The starting design was a 69-residue helical minibinder that laid its first and third helices against THEP1, a nucleoside-triphosphatase from Thermococcaceae. Every structure and outcome described here was computed, and none has been confirmed by experiment.

Target sequence: MALRIFVTGPAGVGKTTLVERVAREVDRWGYIVGGVITREVRRGGRRIGFKITALDTGEEGTLASLRGTSHLPGVPFGKYVVHVDEIERVAVPAIRRAIVEADLIVIDEIGPMEYTSNEFIRAVGEVLKSEKPLLAVVHRKFIDRFRPLGEVHTLSFENRNAEFGIILDRVMKELKGIRG

Starting binder: QKKASSSLREMRKELVEILQMFVDDEITAPQFRKKAEDLYEKYKGDPEARDRLRNFMFALFPSPAAEAE

Computed backbone of the complex, before any changes:
Amino acid sequence: MALRIFVTGPAGVGKTTLVERVAREVDRWGYIVGGVITREVRRGGRRIGFKITALDTGEEGTLASLRGTSHLPGVPFGKYVVHVDEIERVAVPAIRRAIVEADLIVIDEIGPMEYTSNEFIRAVGEVLKSEKPLLAVVHRKFIDRFRPLGEVHTLSFENRNAEFGIILDRVMKELKGIRG
Amino acid sequence: QKKASSSLREMRKELVEILQMFVDDEITAPQFRKKAEDLYEKYKGDPEARDRLRNFMFALFPSPAAEAE
């Protein structure tokens, strides 16, 4: 029924770049894009954490930091501390606003760090119950749960440009049908 | 001041440890599911913790009917 596109693949293959490009093109056509994007934070070529950005407002939060590098509270996750309050301050409200206001919802990423927040889990469920088109990046360890819920696109270095074209065409077709 | 109980914070820590083990391939998907089920049993006497664990498990694990033929 509602369009569901799930993008997965190895770290660094360009999943965030792909969804950002799609979001940018959808916006250029005059459609409203909402939700959340996650980007690495690097210092001197070393990844030191992750930040989340609300697509509608540009508000940023710190998803995760290397242990000992942030004053923000959180839960340990490997070498990082995941800042659950930041997920719930920035990502969860952005997703919930998108259910009401957006033509396309983007969630990057539905993954282990985000799933430390029960409210994030609930927000994803709310999107899946809605009629809004969804483009999500899903962590490789979580993809089997999402496979029956929509189209799965597994990116590789070899196919990522072709997959961008395929995904953009499907999204634009869906959105133009809505405005009809 | 946060309103979450110390039980909920402890449960979250234990759940995140198990999840990190799964993500890092230290345990398999069946082992991860079993550990999550054990954690659910440990906290079943705390309705809020139990409900959060059930929500997590439902969100991540296929139903038994979906796995069985």

On binder helix 1, R12, V16, L19, Q20 and V23 covered a mostly nonpolar stretch of the target that included V75, F77, P112 and F142. Binder F22 met target K141, and D25, in the following loop, formed salt bridges with target R140 and K141. From helix 3, R52, F56, F58 and L60 reached target N118, Y115, I121, R145 and F142.

## Candidate 1: F22→Y

Binder F22 rested against target K141 and hydrogen-bonded to it through its own backbone. The swap to tyrosine was predicted to be neutral. Y22 kept both contacts and added a hydrogen bond to the K141 backbone, perhaps worth little because water can satisfy the same groups. The starting design remained the current lead.

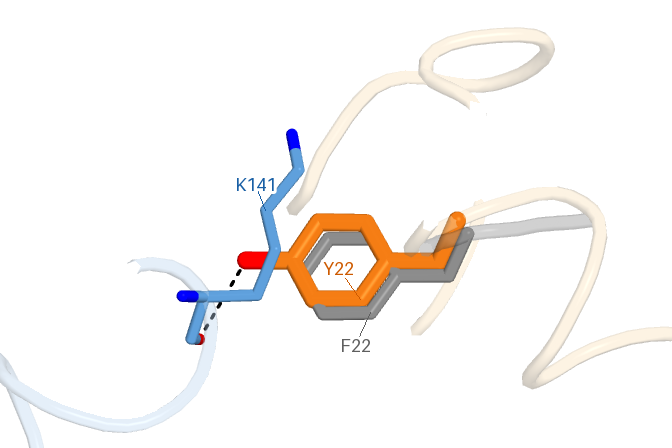
F22→Y beside target K141, with the old side chain in gray, the new one in orange and the target in blue. Dashes in these pictures mark polar contacts in a single prediction; the text follows the consensus of the predictions, so the two can differ.

## Candidate 2: R52→F

R52, on binder helix 3, leaned on target N118. With phenylalanine there, predicted affinity increased, and this candidate became the current lead.

F52 spread across target T116, S117, N118 and I121. Nearby, binder D51 gained a hydrogen bond to N118 and a salt bridge with target R122, while binder R12 bonded to the T116 backbone. A flat, rigid ring probably covered this patch better than a flexible, charged chain, letting its neighbors settle too.

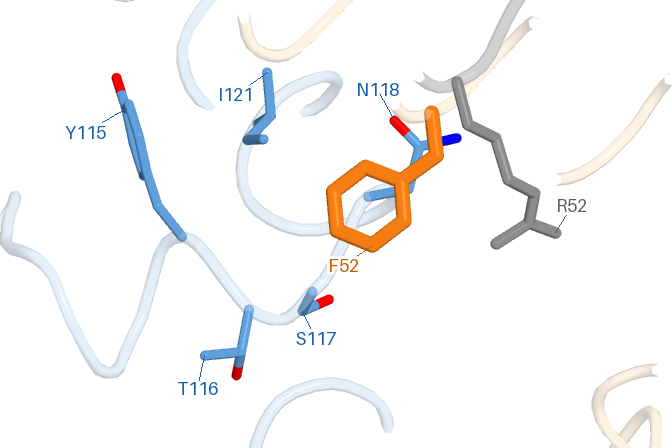
R52→F with target Y115, T116, S117, N118 and I121.

## Candidate 3: V23→I/D25→E/F52→I

In the current lead, V23 touched target P112 and made a backbone hydrogen bond to R140, D25 paired with R140 and K141, and F52 covered the patch from T116 to I121. The modelled interaction got much weaker, and the swaps were dropped.

I23 reached target H139 but lost the R140 bond, E25 held only R140, and I52 touched only N118. Binder F22, D51 and F56 each lost a contact as well. These conservative-looking swaps seem to have loosened both ends of the interface, though their shares cannot be separated.

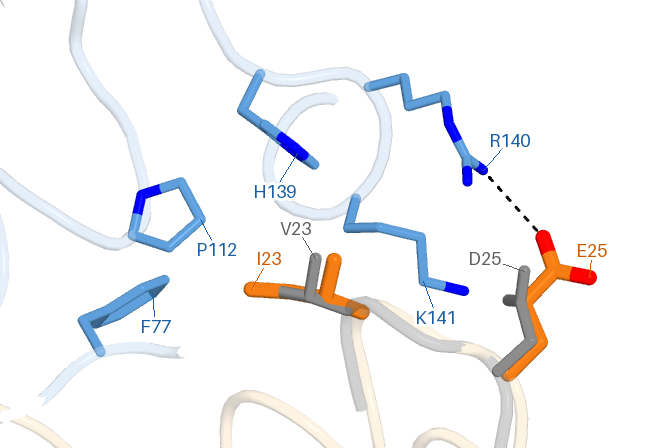
V23→I and D25→E with target F77, P112, H139, R140 and K141.

## Candidate 4: F52→A

This swap cut the ring that lay on target T116, S117, N118 and I121 back to a methyl group. It was predicted to be deleterious, so F52 stayed. Alanine only grazed N118, and binder D51 lost both its hydrogen bond and its salt bridge. The ring apparently provided packing of its own while supporting the polar contacts next door.

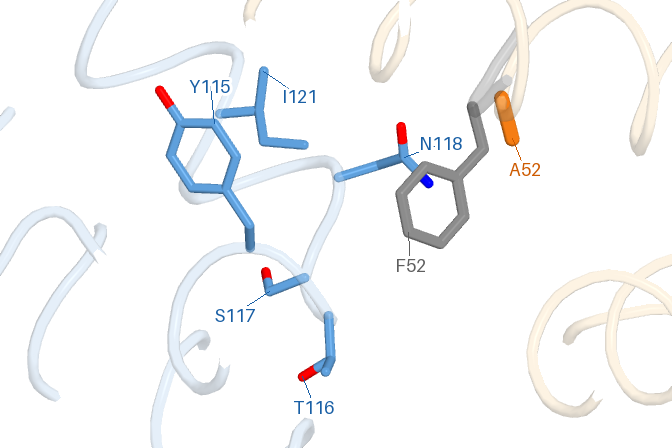
F52→A with target Y115, T116, S117, N118 and I121.

## Candidate 5: L19→F/V23→A/F52→K

Binder L19 sat among target F77, P112 and F142, V23 contacted P112 and R140, and F52 lay on its patch around N118. Predicted affinity decreased sharply, and the candidate was discarded.

The binder could no longer be placed with confidence, so there were no reliable contacts to inspect. Crowding at 19, lost packing at 23 and a charge replacing the ring at 52 are all plausible causes.

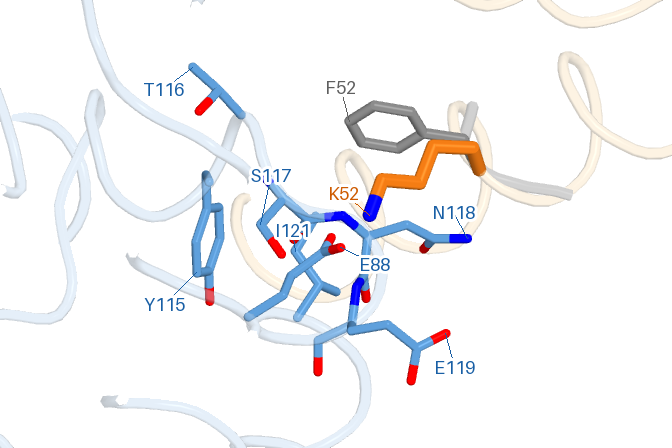
F52→K, laid onto the earlier design's pose, with target residues including Y115, T116, N118 and I121.

## Candidate 6: K13→L

K13, on binder helix 1, only brushed target V75. Leucine left predicted affinity essentially unchanged and was not kept. It packed against target P76, but binder F22 lost its backbone bond to K141, so a small gain may have been offset by a small loss.

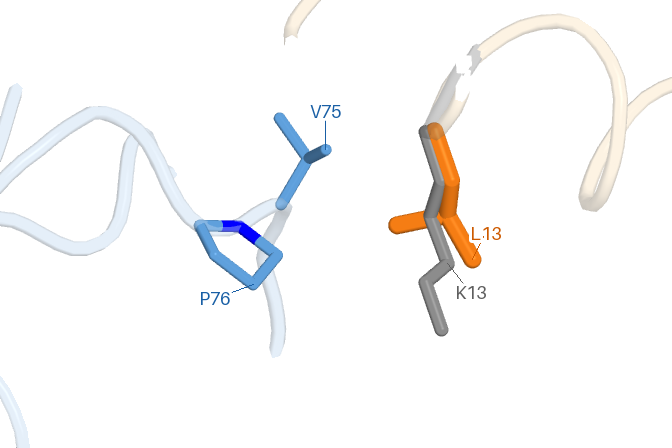
K13→L with target V75 and P76.

## Candidate 7: R12→H/F22→Y/A59→E

Binder R12 touched target V75 and V84 and bonded to the T116 backbone, F22 rested on K141, and A59 touched Y115. Together, the swaps were predicted to be neutral, and the current lead stood.

H12 kept V75 and T116 but gave up V84, Y22 again bonded to the K141 backbone, and E59 extended to target I121. Binder F52 slipped off S117. The extra reach at 59 may have been cancelled by these losses, or by the cost of putting a charge against nonpolar residues.

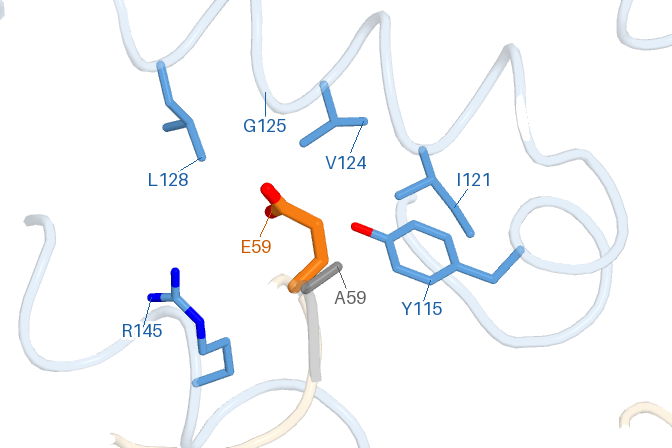
A59→E with target Y115, I121, V124, G125, L128 and R145.

## Candidate 8: V16→L/L19→F/D25→Y

Binder V16 lay against target V75 and F77, L19 against F77, P112 and F142, and D25 paired with R140 and K141. The combination was predicted to be strongly deleterious and was set aside.

No trustworthy binding position emerged. The two bulkier side chains may have overfilled the face of helix 1, and tyrosine cannot form the aspartate's salt bridges. L19→F also appeared in candidate 5, which makes it a suspect, but it was never tested alone.

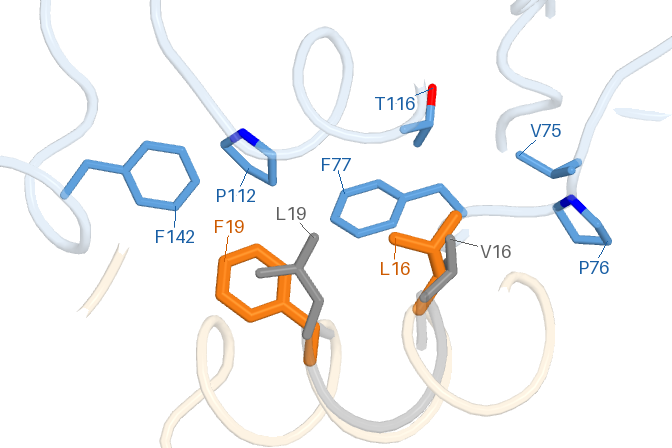
L19→F and V16→L with target V75, P76, F77, P112, T116 and F142.

## Candidate 9: Q20→M/F22→Y/A59→M

Binder Q20 touched target F77 and bonded to the G78 backbone, F22 contacted K141, and A59 reached only Y115. The modelled interaction got stronger, and all three swaps entered the current lead.

M59 packed against target Y115, I121, V124 and F146 and made a backbone hydrogen bond to Y115. M20 kept F77 without the G78 bond, and Y22 bonded to the K141 backbone in place of F22's former bond. Binder P62 picked up target D144, while L19 lost F77. A flexible, nonpolar methionine filling a hydrophobic pocket from position 59 is an appealing explanation, especially as F22→Y was neutral earlier, but no candidate isolated it.

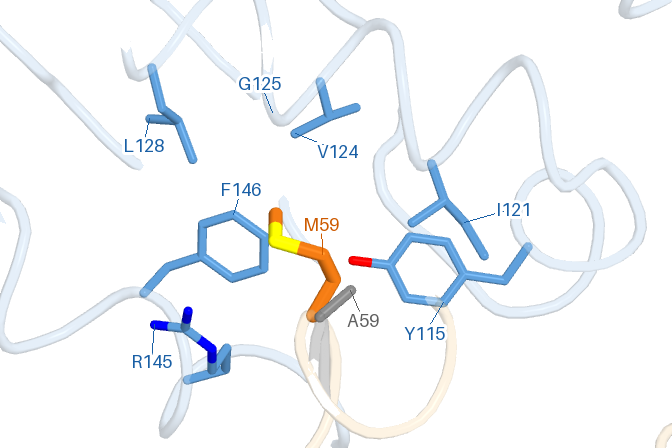
A59→M with target Y115, I121, V124, G125, L128, R145 and F146.

## Candidate 10: V16→I

Binder V16 sat on target V75 and F77, and isoleucine lengthened it by one carbon. Predicted affinity decreased, so valine stayed.

I16 added target T116 and binder P62 reached R145, but Y22 lost its bond to the K141 backbone. The contacts do not clearly explain the decline, though the extra bulk may have nudged helix 1 out of place.

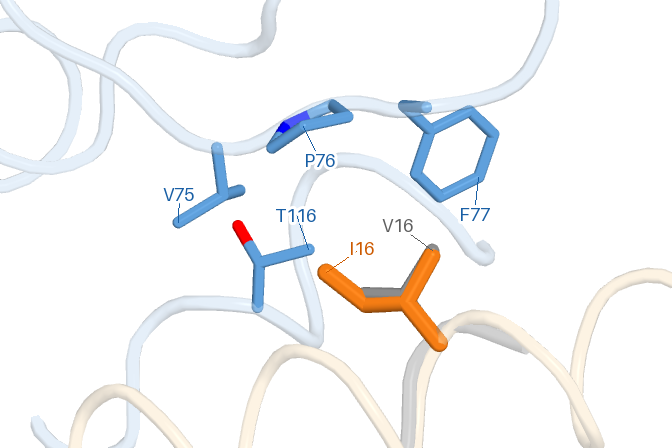
V16→I with target V75, P76, F77 and T116.

## Candidate 11: L60→V

Binder L60 packed against target Y115 and F142. Shortening it to valine made no real difference to the modelled interaction, and leucine was retained. V60 touched the same two rings, suggesting that either nonpolar side chain can serve here.

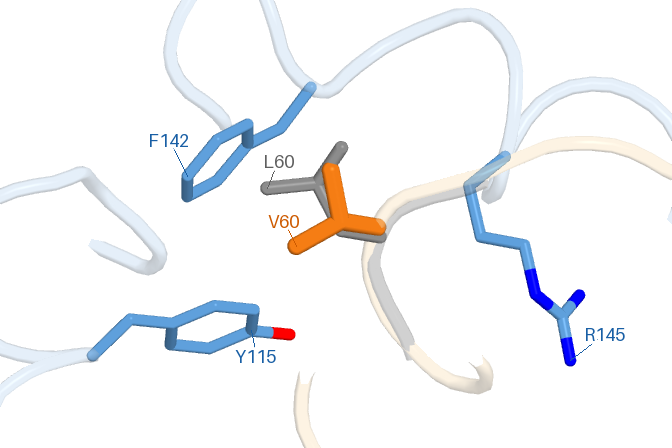
L60→V with target Y115, F142 and R145.

## Candidate 12: R54→G

R54, on binder helix 3, had no lasting contact with the target. Glycine was predicted to be neutral and was not adopted. It made no contact either, as expected away from the interface. Glycine tends to destabilize helices, however, a cost this comparison might miss.

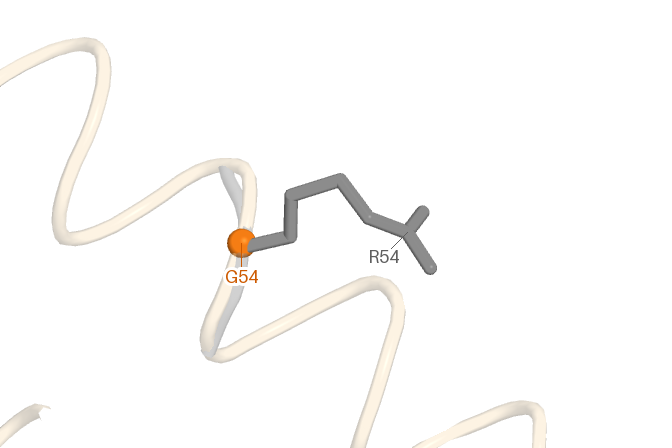
R54→G, with no target residue close enough to be drawn.

## Candidate 13: E48→L

E48, on the same binder helix, also lacked a consistent partner on the target. Predicted affinity held steady with leucine, and the current lead was unchanged. L48 likewise stayed clear of the target, so its hydrophobic surface presumably had nothing there to cover.

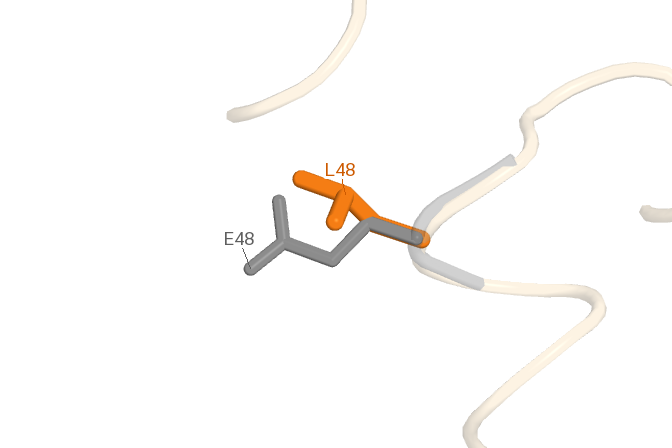
E48→L, with no target residue near enough to be shown.

## Candidate 14: Q1→E/F61→Y/P62→L

These swaps fell in binder loops, where Q1 made no regular target contact, F61 skimmed target R145 and P62 rested on D144. The modelled interaction weakened, and none was carried forward.

Y61 packed on R145 and E1 grazed target D85, but L62 left the surface and binder M59 lost its backbone bond to Y115. Proline's rigidity may have helped position the end of helix 3, although the other swaps could share the blame.

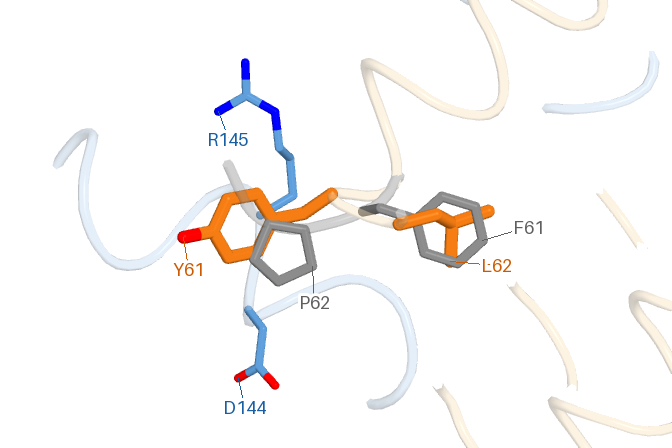
F61→Y and P62→L with target D144 and R145.

## Candidate 15: F58→L

Binder F58 hydrogen-bonded to target R145 through its backbone. The swap to leucine was predicted to be neutral, and F58 stayed. L58 preserved that bond, which presumably does not need a ring, although binder M59 lost touch with target F146.

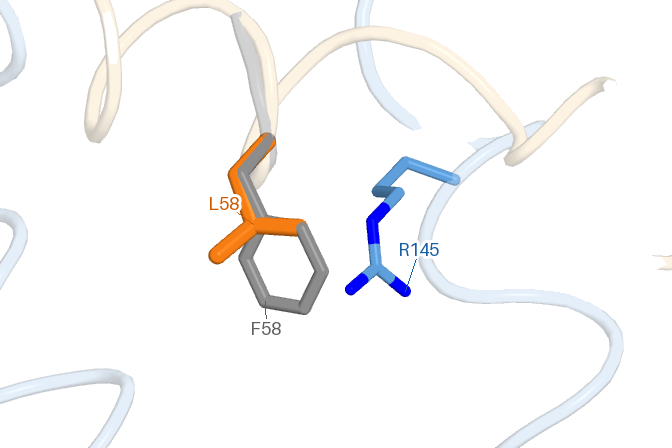
F58→L beside target R145.

## The final design

Candidate 9 was the best overall, carrying Q20→M/F22→Y/R52→F/A59→M relative to the start. Its predicted affinity was much higher than the starting design's, and its interface was modelled with confidence.

Final binder: QKKASSSLREMRKELVEILMMYVDDEITAPQFRKKAEDLYEKYKGDPEARDFLRNFMFMLFPSPAAEAE

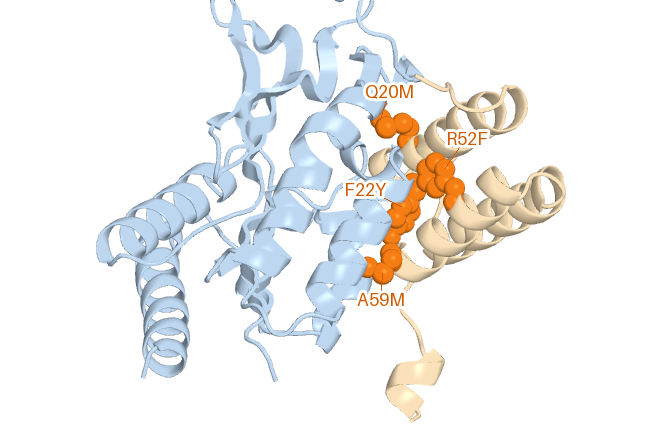
The whole final complex, with the target in pale blue, the binder in pale orange and the side chains that differ from the start as orange spheres.

## What this target wants

The predictions favor a binder whose helix 3 covers the target surface around Y115 and I121. The clearest preference is for phenylalanine at binder position 52, flanked by D51 pairing with target N118 and R122. Nonpolar side chains at 56 and 60 extend the packing, and methionine at 59 appears to suit the pocket toward target V124 and F146, though its benefit was seen only alongside other swaps.

On helix 1, the favored design keeps modest aliphatic residues at 16, 19 and 23 against target V75, F77, P112 and F142. It also has M20 on F77, R12 reaching T116, an aromatic ring at 22 beside K141, and aspartate at 25 bridging R140 and K141.

The predictions argue against shrinking position 52 or enlarging 16 and, more tentatively, against enlarging 19, changing D25 or replacing P62. They offer little reward for swaps at 48 and 54, which stay away from the target, or for an extra contact at the edge of the interface.